The target was a DUF302 domain-containing protein: MHTTEGLVSKPCAGSVETVWNRLLETLKILNVPLFATVDHAANARAAGLFMPETRVAFFGKPAVGTHLMLERPEVALELPLRIVISEVPGEGTMLFMPDILWLAHRYGIDPQLDSLRKTLGFMALVSDKVCGD

The starting antibody Fv, numbered sequentially along each chain, was: VH: QVQLVQSGAEVKKPGSSVKVSCKASGGTLSKYIVSWVRQAPGQGLEYLGYISQRAQETRYNQKFKGRVTITADKSTSTAYMELSSLRSEDTAVYYCARDDREPGGSYALAYWGQGTMVTVSS VL: DVVMTQSPLSLPVTLGQPASISCRSSQSLKLYSGYEWLYWFQQRPGQSPRRLIYKVSNRDSGVPDRFSGSGSGTDFTLKISRVEAEDVGVYYCMQNLLPPKTFGQGTKLEIK

This is the structural model for those sequences.
Amino acid sequence: MHTTEGLVSKPCAGSVETVWNRLLETLKILNVPLFATVDHAANARAAGLFMPETRVAFFGKPAVGTHLMLERPEVALELPLRIVISEVPGEGTMLFMPDILWLAHRYGIDPQLDSLRKTLGFMALVSDKVCGD
Amino acid sequence: QVQLVQSGAEVKKPGSSVKVSCKASGGTLSKYIVSWVRQAPGQGLEYLGYISQRAQETRYNQKFKGRVTITADKSTSTAYMELSSLRSEDTAVYYCARDDREPGGSYALAYWGQGTMVTVSS
Amino acid sequence: DVVMTQSPLSLPVTLGQPASISCRSSQSLKLYSGYEWLYWFQQRPGQSPRRLIYKVSNRDSGVPDRFSGSGSGTDFTLKISRVEAEDVGVYYCMQNLLPPKTFGQGTKLEIK
């Protein structure tokens, strides 16, 4: 898998369905609000098109995200956080998520700010539980 | 230009506390992260912690566990650092510094105060 | 804590000659995007520190172009292409990736 600036990519064992269900279960166990989901492949089929399975979950902890938006209001463009679970030809099931330290660079947020560190740690925890260490 | 003006030098006895002030001349501190750094005589720089009034966050270097308190007073545009249970090894110049919040970047420790000498002796 | 190690600790230089200061971190300052959170400060005798370089290679406003920063991962360098008398002082690197912010020991630049 190639590296894109501002993006974290992880290979995950299993089908998109299996990995997706693990993501939803992980968020539930961690008591993290799930705000929305998008099923791109279903939307493509509704438009008469085909694409590999690709799902997006939007989630977040208001207690953490509010501190970030107070620090830099523009960061609301990037919140709530999201994770993509995608079937990628030649790569299998992939997890994609934002690189939190790149966001800190882009929006001028000190990476040692507690709310940023919590966000980074939380996203690392979720991605590890979903795709493994 | 931005100037951070700190309170004057202090001589303290072991076991006491010191509170150093830091005020922005002709401006406000509430928009910025204000950090505190110290430098013992002939030694290097050591980070103490920060306050962000905007983010409503204050955090400390764990090395100083429970001894350092950083606060700010929005009405006077003044930040404070208090170090308690003073020891002789706390003798140092204490600096405040603020960030430079430019669009697209975080510029930590961009502007520094003149420093406050704190001497701890019996 | 991330340990920042500077070399040399003492740097006597002839006026007009180049100077180079090394800074090594105990762990990579690069995570995912290739962005490094390394800073350089200058402290002239009797003065407060002054930030020279932020995020490896970006000069602060008012810093002469004879100062340049480079490096990646764990190895970083500050260079002064032609040392001037006003450059006398102590130079510190600092990492801003992992709490707490940590500084190198300092490199004292002196004119021979």
């Amino acid at each position: 898998m190639h590296t894109t600036e501002g993006l974290v990519s992880k290979p995950c064992a299993g089908s998109v369905e299996t990995v997706w269900n693990r993501l939803l279960e992980t968020l539930k166990i961690l008591n993290v609000p799930l705000f929305a989901t998008v099923d791109h492949a279903a939307n493509a089929r509704a438009a008469g098109l085909f694409m590999p399975e690709t799902r997006v979950a939007f989630f977040g902890k208001p207690a953490v995200g509010t501190h970030l938006m107070l620090e830099r209001p523009e960061v609301a463009l990037e919140l709530p956080l999201r994770i993509v679970i995608s079937e990628v030809p030649g790569e299998g099931t992939m997890l994609f998520m934002p690189d939190i330290l790149w966001l800190a660079h882009r929006y001028g947020i000190d990476p040692q700010l507690d709310s940023l560190r919590k966000t980074l740690g939380f996203m690392a925890l979720v991605s590890d539980k979903v795709c493994g260490d | 230009q931005v100037q951070l003006v700190q309170s004057g030098a202090e001589v303290k006895k072991p076991g006491s506390s010191v509170k150093v002030s830091c005020k922005a001349s002709g401006g406000t501190l509430s928009k910025y992260i204000v950090s505190w750094v110290r430098q013992a005589p002939g030694q290097g720089l050591e980070y103490l912690g920060y306050i962000s009034q905007r983010a409503q966050e204050t955090r400390y270097n764990q090395k100083f566990k429970g001894r350092v308190t950083i606060t700010a007073d929005k009405s006077t545009s003044t930040a404070y650092m208090e170090l308690s249970s003073l020891r002789s090894e706390d003798t140092a110049v204490y600096y405040c510094a603020r960030d430079d919040r430019e669009p697209g970047g975080s510029y930590a420790l961009a502007y520094w105060g003149q420093g406050t000498m704190v001497t701890v002796s019996s | 804590d991330v340990v920042m190690t500077q070399s040399p600790l003492s740097l006597p230089v002839t006026l007009g000659q180049p100077a180079s200061i090394s800074c090594r971190s105990s762990q990579s300052l690069k995570l995912y995007s290739g962005y490094e959170w390394l800073y350089w400060f200058q402290q002239r005798p009797g003065q407060s520190p002054r930030r020279l370089i932020y995020k490896v290679s970006n000069r602060d406003s008012g810093v002469p172009d004879r100062f340049s920063g480079s490096g990646s991962g764990t190895d970083f360098t500050l260079k002064i292409s032609r040392v001037e008398a006003e450059d006398v002082g102590v130079y510190y690197c600092m990492q801003n990736l992992l709490p707490p912010k940590t500084f190198g020991q300092g490199t004292k630049l002196e004119i021979k």

All structures and outcomes here were predicted by computation, and none was tested in an experiment.

## Candidate 1: CDR-H3

Status of heavy-chain G105I+S106P: predicted affinity fell far below that of the starting design, which remained the template. Gly105 and Ser106 had only grazed target Gly108, with Ser106 also near target Asp110. The candidate could not be placed reliably on the target. Exchanging two small residues for a branched one and a rigid one may have distorted the loop.

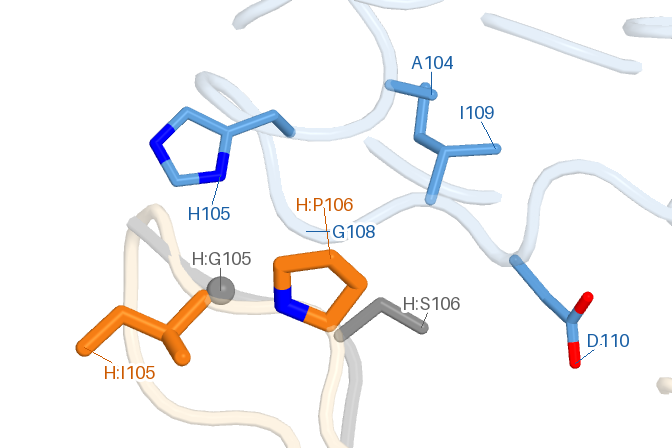
Heavy-chain G105I+S106P near target Gly108 and Asp110, with old side chains gray, new ones orange and target residues blue. Each close-up shows one of several predicted models, with close polar atoms joined by dashes; some don't hold up in repeat predictions, and the text doesn't count them.

## Candidate 2: CDR-H2 and CDR-L3

Predicted binding, given heavy-chain R59Y + light-chain K101H, dropped sharply. Heavy-chain Arg59 had formed a salt bridge with target Asp114. Light-chain Lys101 had formed another with target Asp110, and its backbone had hydrogen-bonded to target Gln112. No dependable complex emerged. Removing two positive charges facing this acidic stretch was a plausible cause, although either replacement could have dominated.

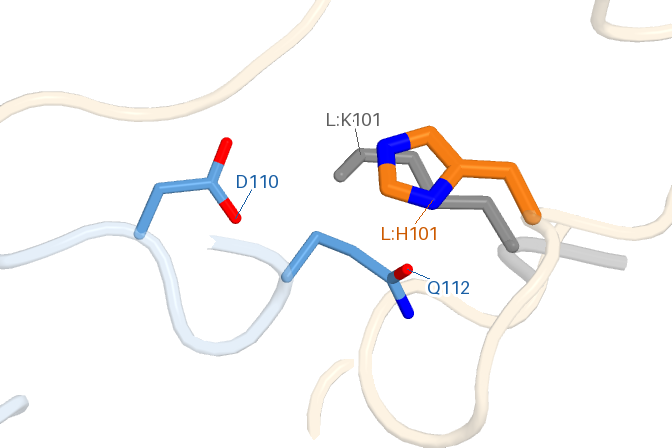
Light-chain K101H beside target Asp110 and Gln112.

## Candidate 3: CDR-L3

Our calculations indicated that light-chain P99V was roughly neutral toward complex formation, and the template kept proline. Valine lay against target Gln112 and Arg117 as proline had, suggesting that either compact nonpolar side chain could fill this space.

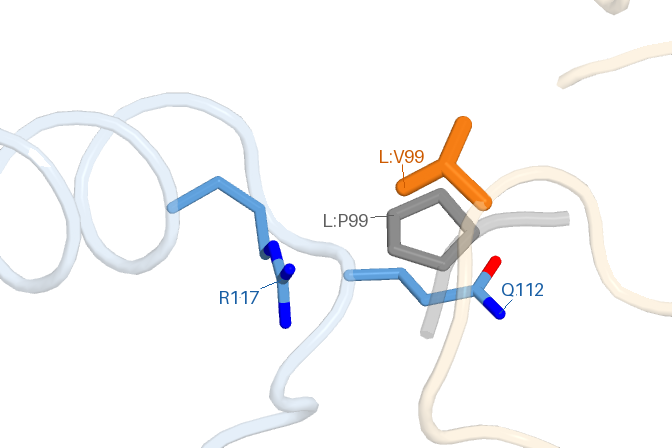
Light-chain P99V beside target Gln112 and Arg117.

## Candidate 4: CDR-H3

Status of heavy-chain E102Y+S106H: modelled affinity diminished versus the template. Glu102 had made only marginal contact with target Arg72, as had Ser106 with target Gly108 and Asp110. The new contacts were too uncertain to describe, though the two rings may have been hard to accommodate in this loop.

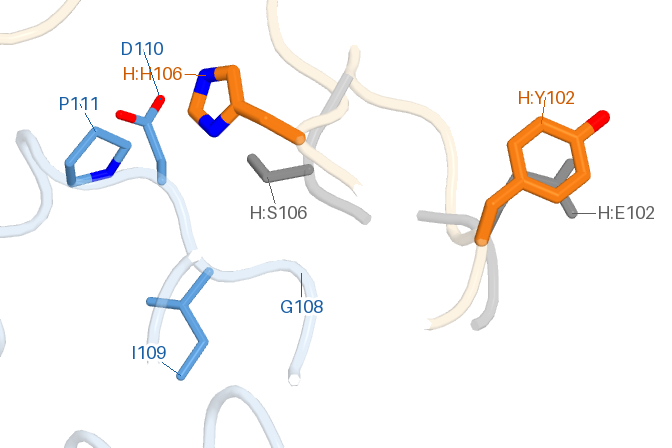
Heavy-chain E102Y+S106H with target Gly108 through Pro111.

## Candidate 5: CDR-H1 and CDR-L1

Predicted binding, given heavy-chain I33Y + light-chain Y32N, rose, and this candidate became the template. Heavy-chain Ile33 had scarcely reached the target, whereas tyrosine rested against target Asp110 and Leu113. Light-chain Tyr32 had packed against target Val8 and Asp99, while asparagine only brushed the latter. The longer reach of heavy-chain Tyr33 may have outweighed that loss, but neither replacement was tried alone.

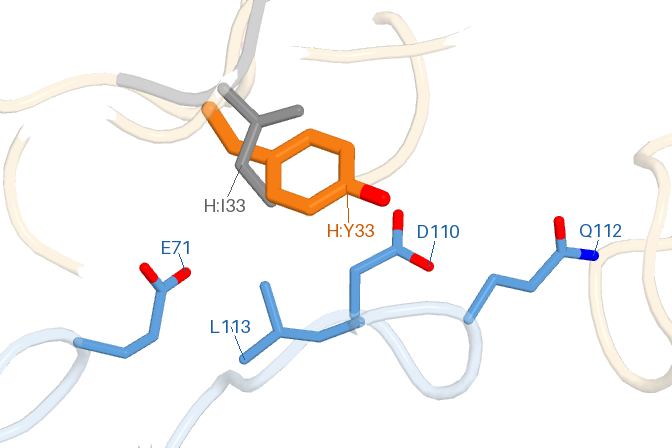
Heavy-chain I33Y among target Glu71, Asp110 and Leu113.

## Candidate 6: CDR-H3 and CDR-L3

Our calculations indicated that heavy-chain G105D + light-chain K101R strongly disfavored complex formation. Heavy-chain Asp105 lost glycine's faint contacts with target His105 and Gly108. Light-chain Arg101 kept the salt bridge to target Asp110 and lay against target Gln112, but the backbones of light-chain residues 98 and 101 both lost their hydrogen bonds to that glutamine. The larger arginine may have shifted its loop, or the heavy-chain loop may have needed glycine's flexibility.

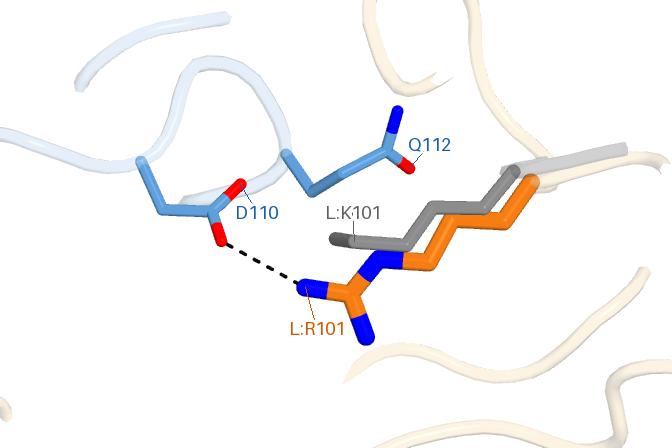
Light-chain K101R beside target Asp110 and Gln112.

## Candidate 7: CDR-H1 and CDR-L1

Status of heavy-chain Y33V + light-chain W37Y: predicted affinity declined. Valine gave up the tyrosine's packing against target Asp110 and Leu113, and heavy-chain Glu57 also lost contact with that leucine. Light-chain Trp37 had covered target Ala104, His105 and Pro111. Tyrosine there packed only against the proline, while hydrogen-bonding to the backbone of target Leu101 and His105. The new bonds apparently did not repay the packing lost at the two sites.

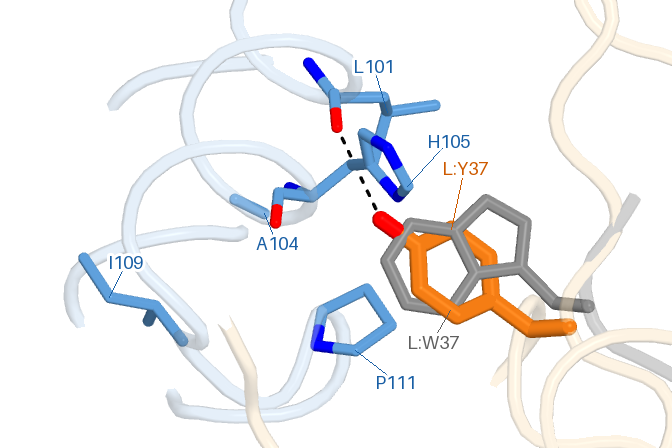
Light-chain W37Y among target Leu101, Ala104, His105 and Pro111.

## Candidate 8: CDR-H2 and CDR-H3

Computed binding, given heavy-chain Y50W+R101Y, dropped. Trp50 packed against target Gln112 and Leu113 but lacked Tyr50's hydrogen bond to the backbone of target Asp114. Tyr101 hydrogen-bonded to target Arg72 and rested against it, removing a close pairing of positive charges. Meanwhile, heavy-chain Tyr33 traded its contact with target Leu113 for bonds to target Glu71 and Asp110, and packing against target His67 and Gly108 was lost. These rearrangements may have cost more than the charge relief gained.

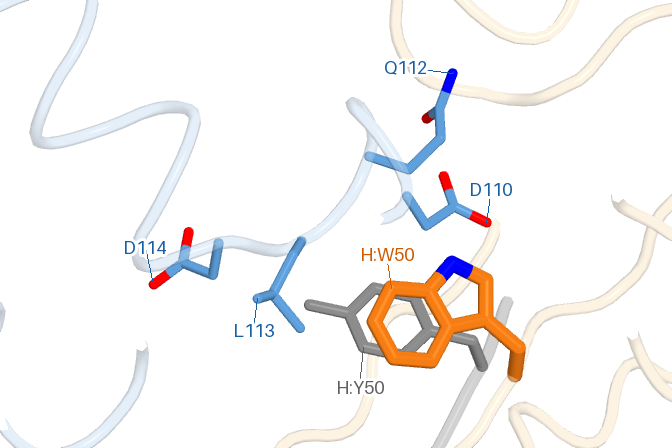
Heavy-chain Y50W beside target Gln112, Leu113 and Asp114.

## Candidate 9: CDR-H2

Our calculations indicated that heavy-chain R54V strongly disfavored complex formation. Arg54 had lain against target Glu71 and formed a salt bridge with it. With valine, no reliable arrangement was found. This lone replacement showed that the position mattered, probably because a short, branched, nonpolar residue offered neither arginine's reach nor its polar contacts.

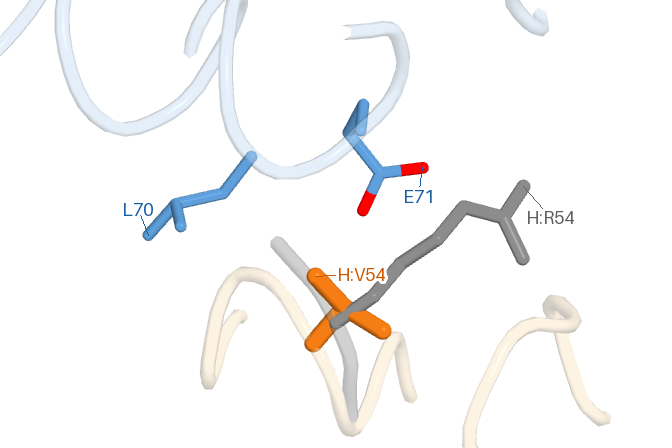
Heavy-chain R54V beside target Leu70 and Glu71.

## Candidate 10: CDR-L3

Status of light-chain L98F: predicted affinity improved, and the replacement entered the template. Leucine and phenylalanine made the same backbone hydrogen bond to target Gln112, so the contacts did not explain the gain.

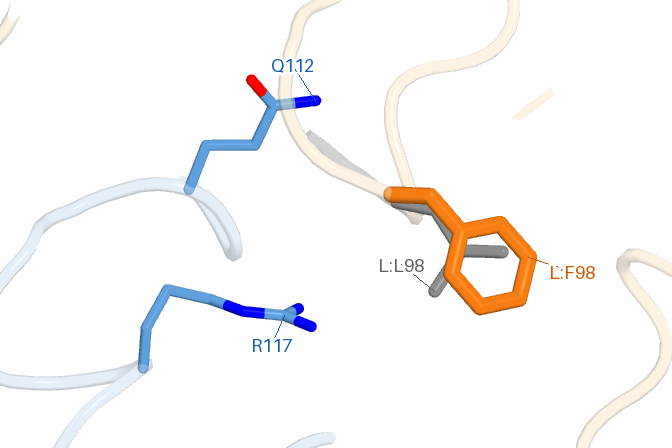
Light-chain L98F near target Gln112 and Arg117.

## Candidate 11: CDR-L3

Modelled binding, given light-chain N96Y, fell steeply. Asn96 had hydrogen-bonded to target Asp110 and Gln112 while sitting against target Pro111. The candidate yielded no trustworthy complex, and tyrosine was probably too large for this closely fitted polar site.

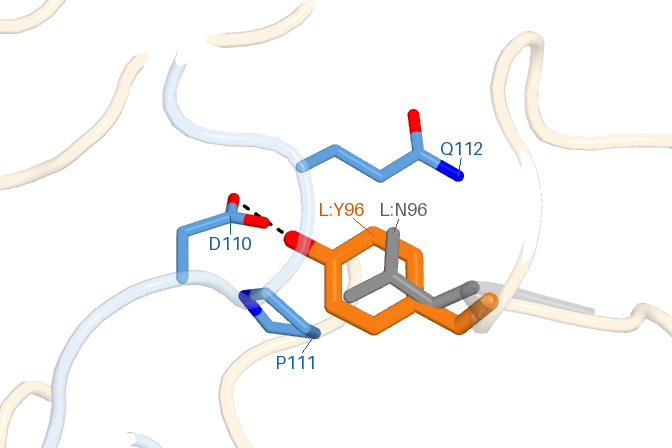
Light-chain N96Y beside target Asp110, Pro111 and Gln112.

## Candidate 12: CDR-H3 and CDR-L3

Our calculations indicated that heavy-chain Y107G + light-chain N96D was about neutral toward complex formation, leaving the template unchanged. Light-chain Asp96 kept the contacts with target Pro111 and Gln112, but faced target Asp110 with a like charge in place of a hydrogen bond. Heavy-chain Gly107 lost the packing against target Gly108, and heavy-chain Arg54 lost its salt bridge. A new backbone hydrogen bond between heavy-chain Gly104 and target Arg106 may have compensated. Size seemed to matter more than charge at light-chain position 96.

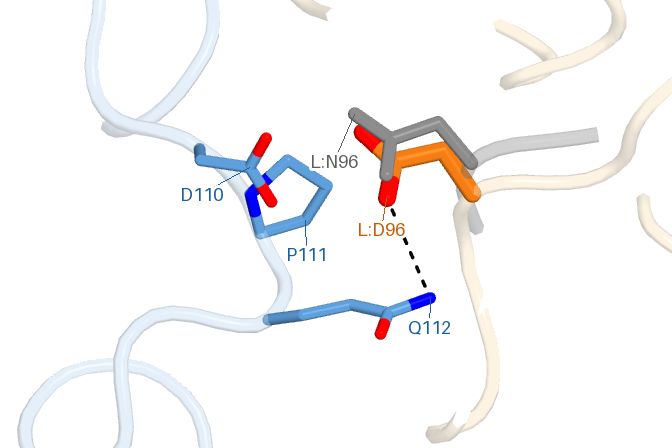
Light-chain N96D beside target Asp110, Pro111 and Gln112.

## Candidate 13: CDR-H3

Status of heavy-chain G104N: predicted affinity was essentially retained, and the template kept glycine. Gly104 had skimmed target Arg106 through Gly108, and asparagine only skimmed target His105 and Arg106, consistent with a tolerant position at the interface's edge.

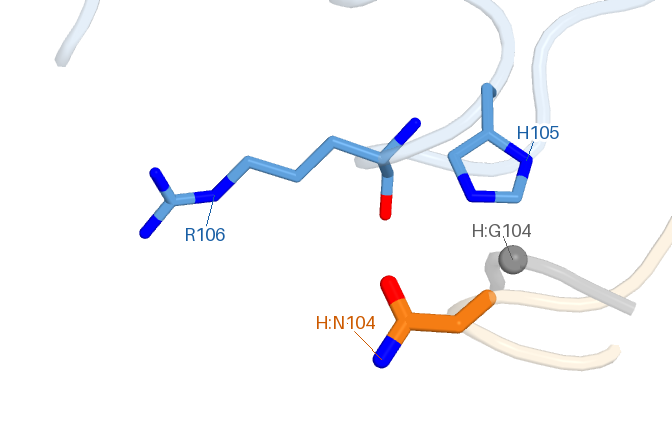
Heavy-chain G104N near target His105 and Arg106.

## Candidate 14: CDR-H2

Predicted binding, given heavy-chain S52T, dropped. Threonine kept serine's hydrogen bond to target Glu71 and added packing against target Glu71 and Leu113. However, heavy-chain Arg54 exchanged its salt bridge for other contacts with target Leu70 and Glu71. Heavy-chain Ala55 lost its backbone bond to target His67, and heavy-chain Gln56 left target Leu70. One extra methyl group apparently disturbed the fit of the surrounding loop.

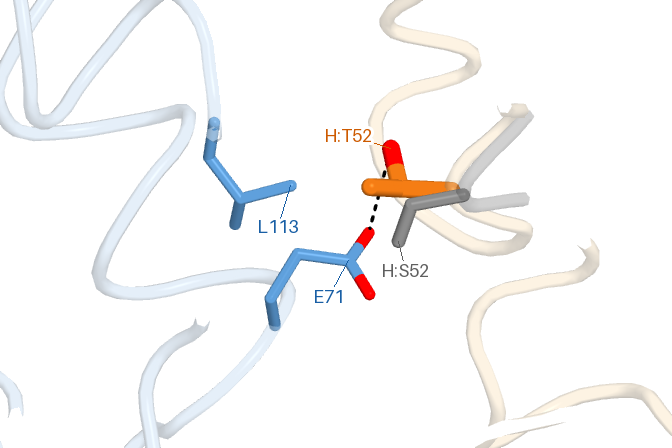
Heavy-chain S52T beside target Glu71 and Leu113.

## Candidate 15: CDR-H2 and CDR-L1

Our calculations indicated that heavy-chain R59K + light-chain G34P favored complex formation, and both replacements were kept. Lysine still lay against target Asp114 but lacked arginine's salt bridge, which therefore appeared dispensable. Proline reached target Glu5, where glycine had made no lasting contact, and light-chain Asn96 gained packing against target Gln112. Proline may also have stiffened its loop, but the two contributions could not be separated.

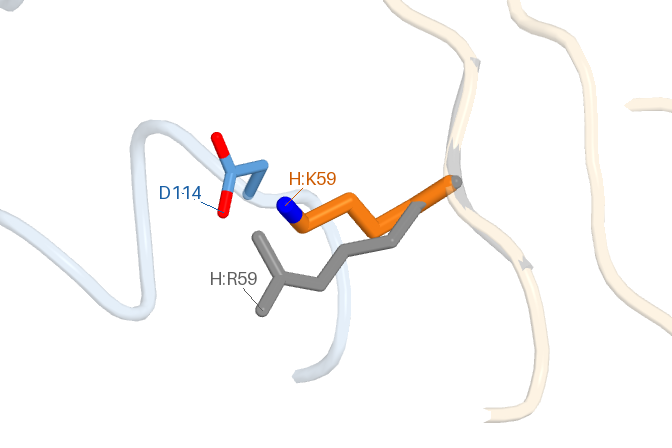
Heavy-chain R59K beside target Asp114.

## The resulting design

Candidate 15 was the best overall, carrying heavy-chain I33Y+R59K and light-chain Y32N+G34P+L98F. It was predicted to bind far better than the starting design, with moderate confidence in its modelled interface.

Its sequence was: VH: QVQLVQSGAEVKKPGSSVKVSCKASGGTLSKYYVSWVRQAPGQGLEYLGYISQRAQETKYNQKFKGRVTITADKSTSTAYMELSSLRSEDTAVYYCARDDREPGGSYALAYWGQGTMVTVSS VL: DVVMTQSPLSLPVTLGQPASISCRSSQSLKLNSPYEWLYWFQQRPGQSPRRLIYKVSNRDSGVPDRFSGSGSGTDFTLKISRVEAEDVGVYYCMQNLFPPKTFGQGTKLEIK

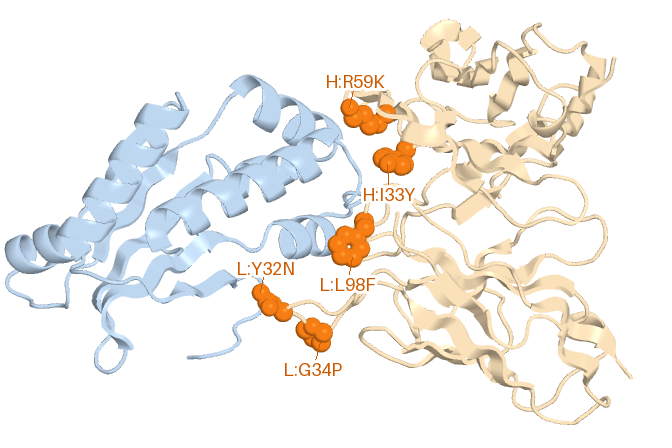
The final complex, with the target pale blue, the binder pale orange and side chains that differ from the start as orange spheres.

## What the predictions favored

The predictions favored a close fit around target Asp110 through Asp114. On the light chain, this meant a compact polar residue at 96 and lysine at 101, with phenylalanine preferred over leucine at 98. On the heavy chain, it meant tyrosines at 33 and 50 against target Leu113. Target Glu71 was best served by the small heavy-chain Ser52 and the long, basic heavy-chain Arg54. The best design also kept the broad ring of light-chain Trp37 over target Ala104, His105 and Pro111, and placed light-chain Pro34 against target Glu5.

The clearest things to avoid were branching at heavy-chain 52, a short nonpolar residue at heavy-chain 54 and a large ring at light-chain 96. Larger residues at heavy-chain 105 and 106 were also disfavored. That evidence came only from paired replacements and was less certain, as were the preferences at heavy-chain 33 and 50 and light-chain 34, 37 and 101.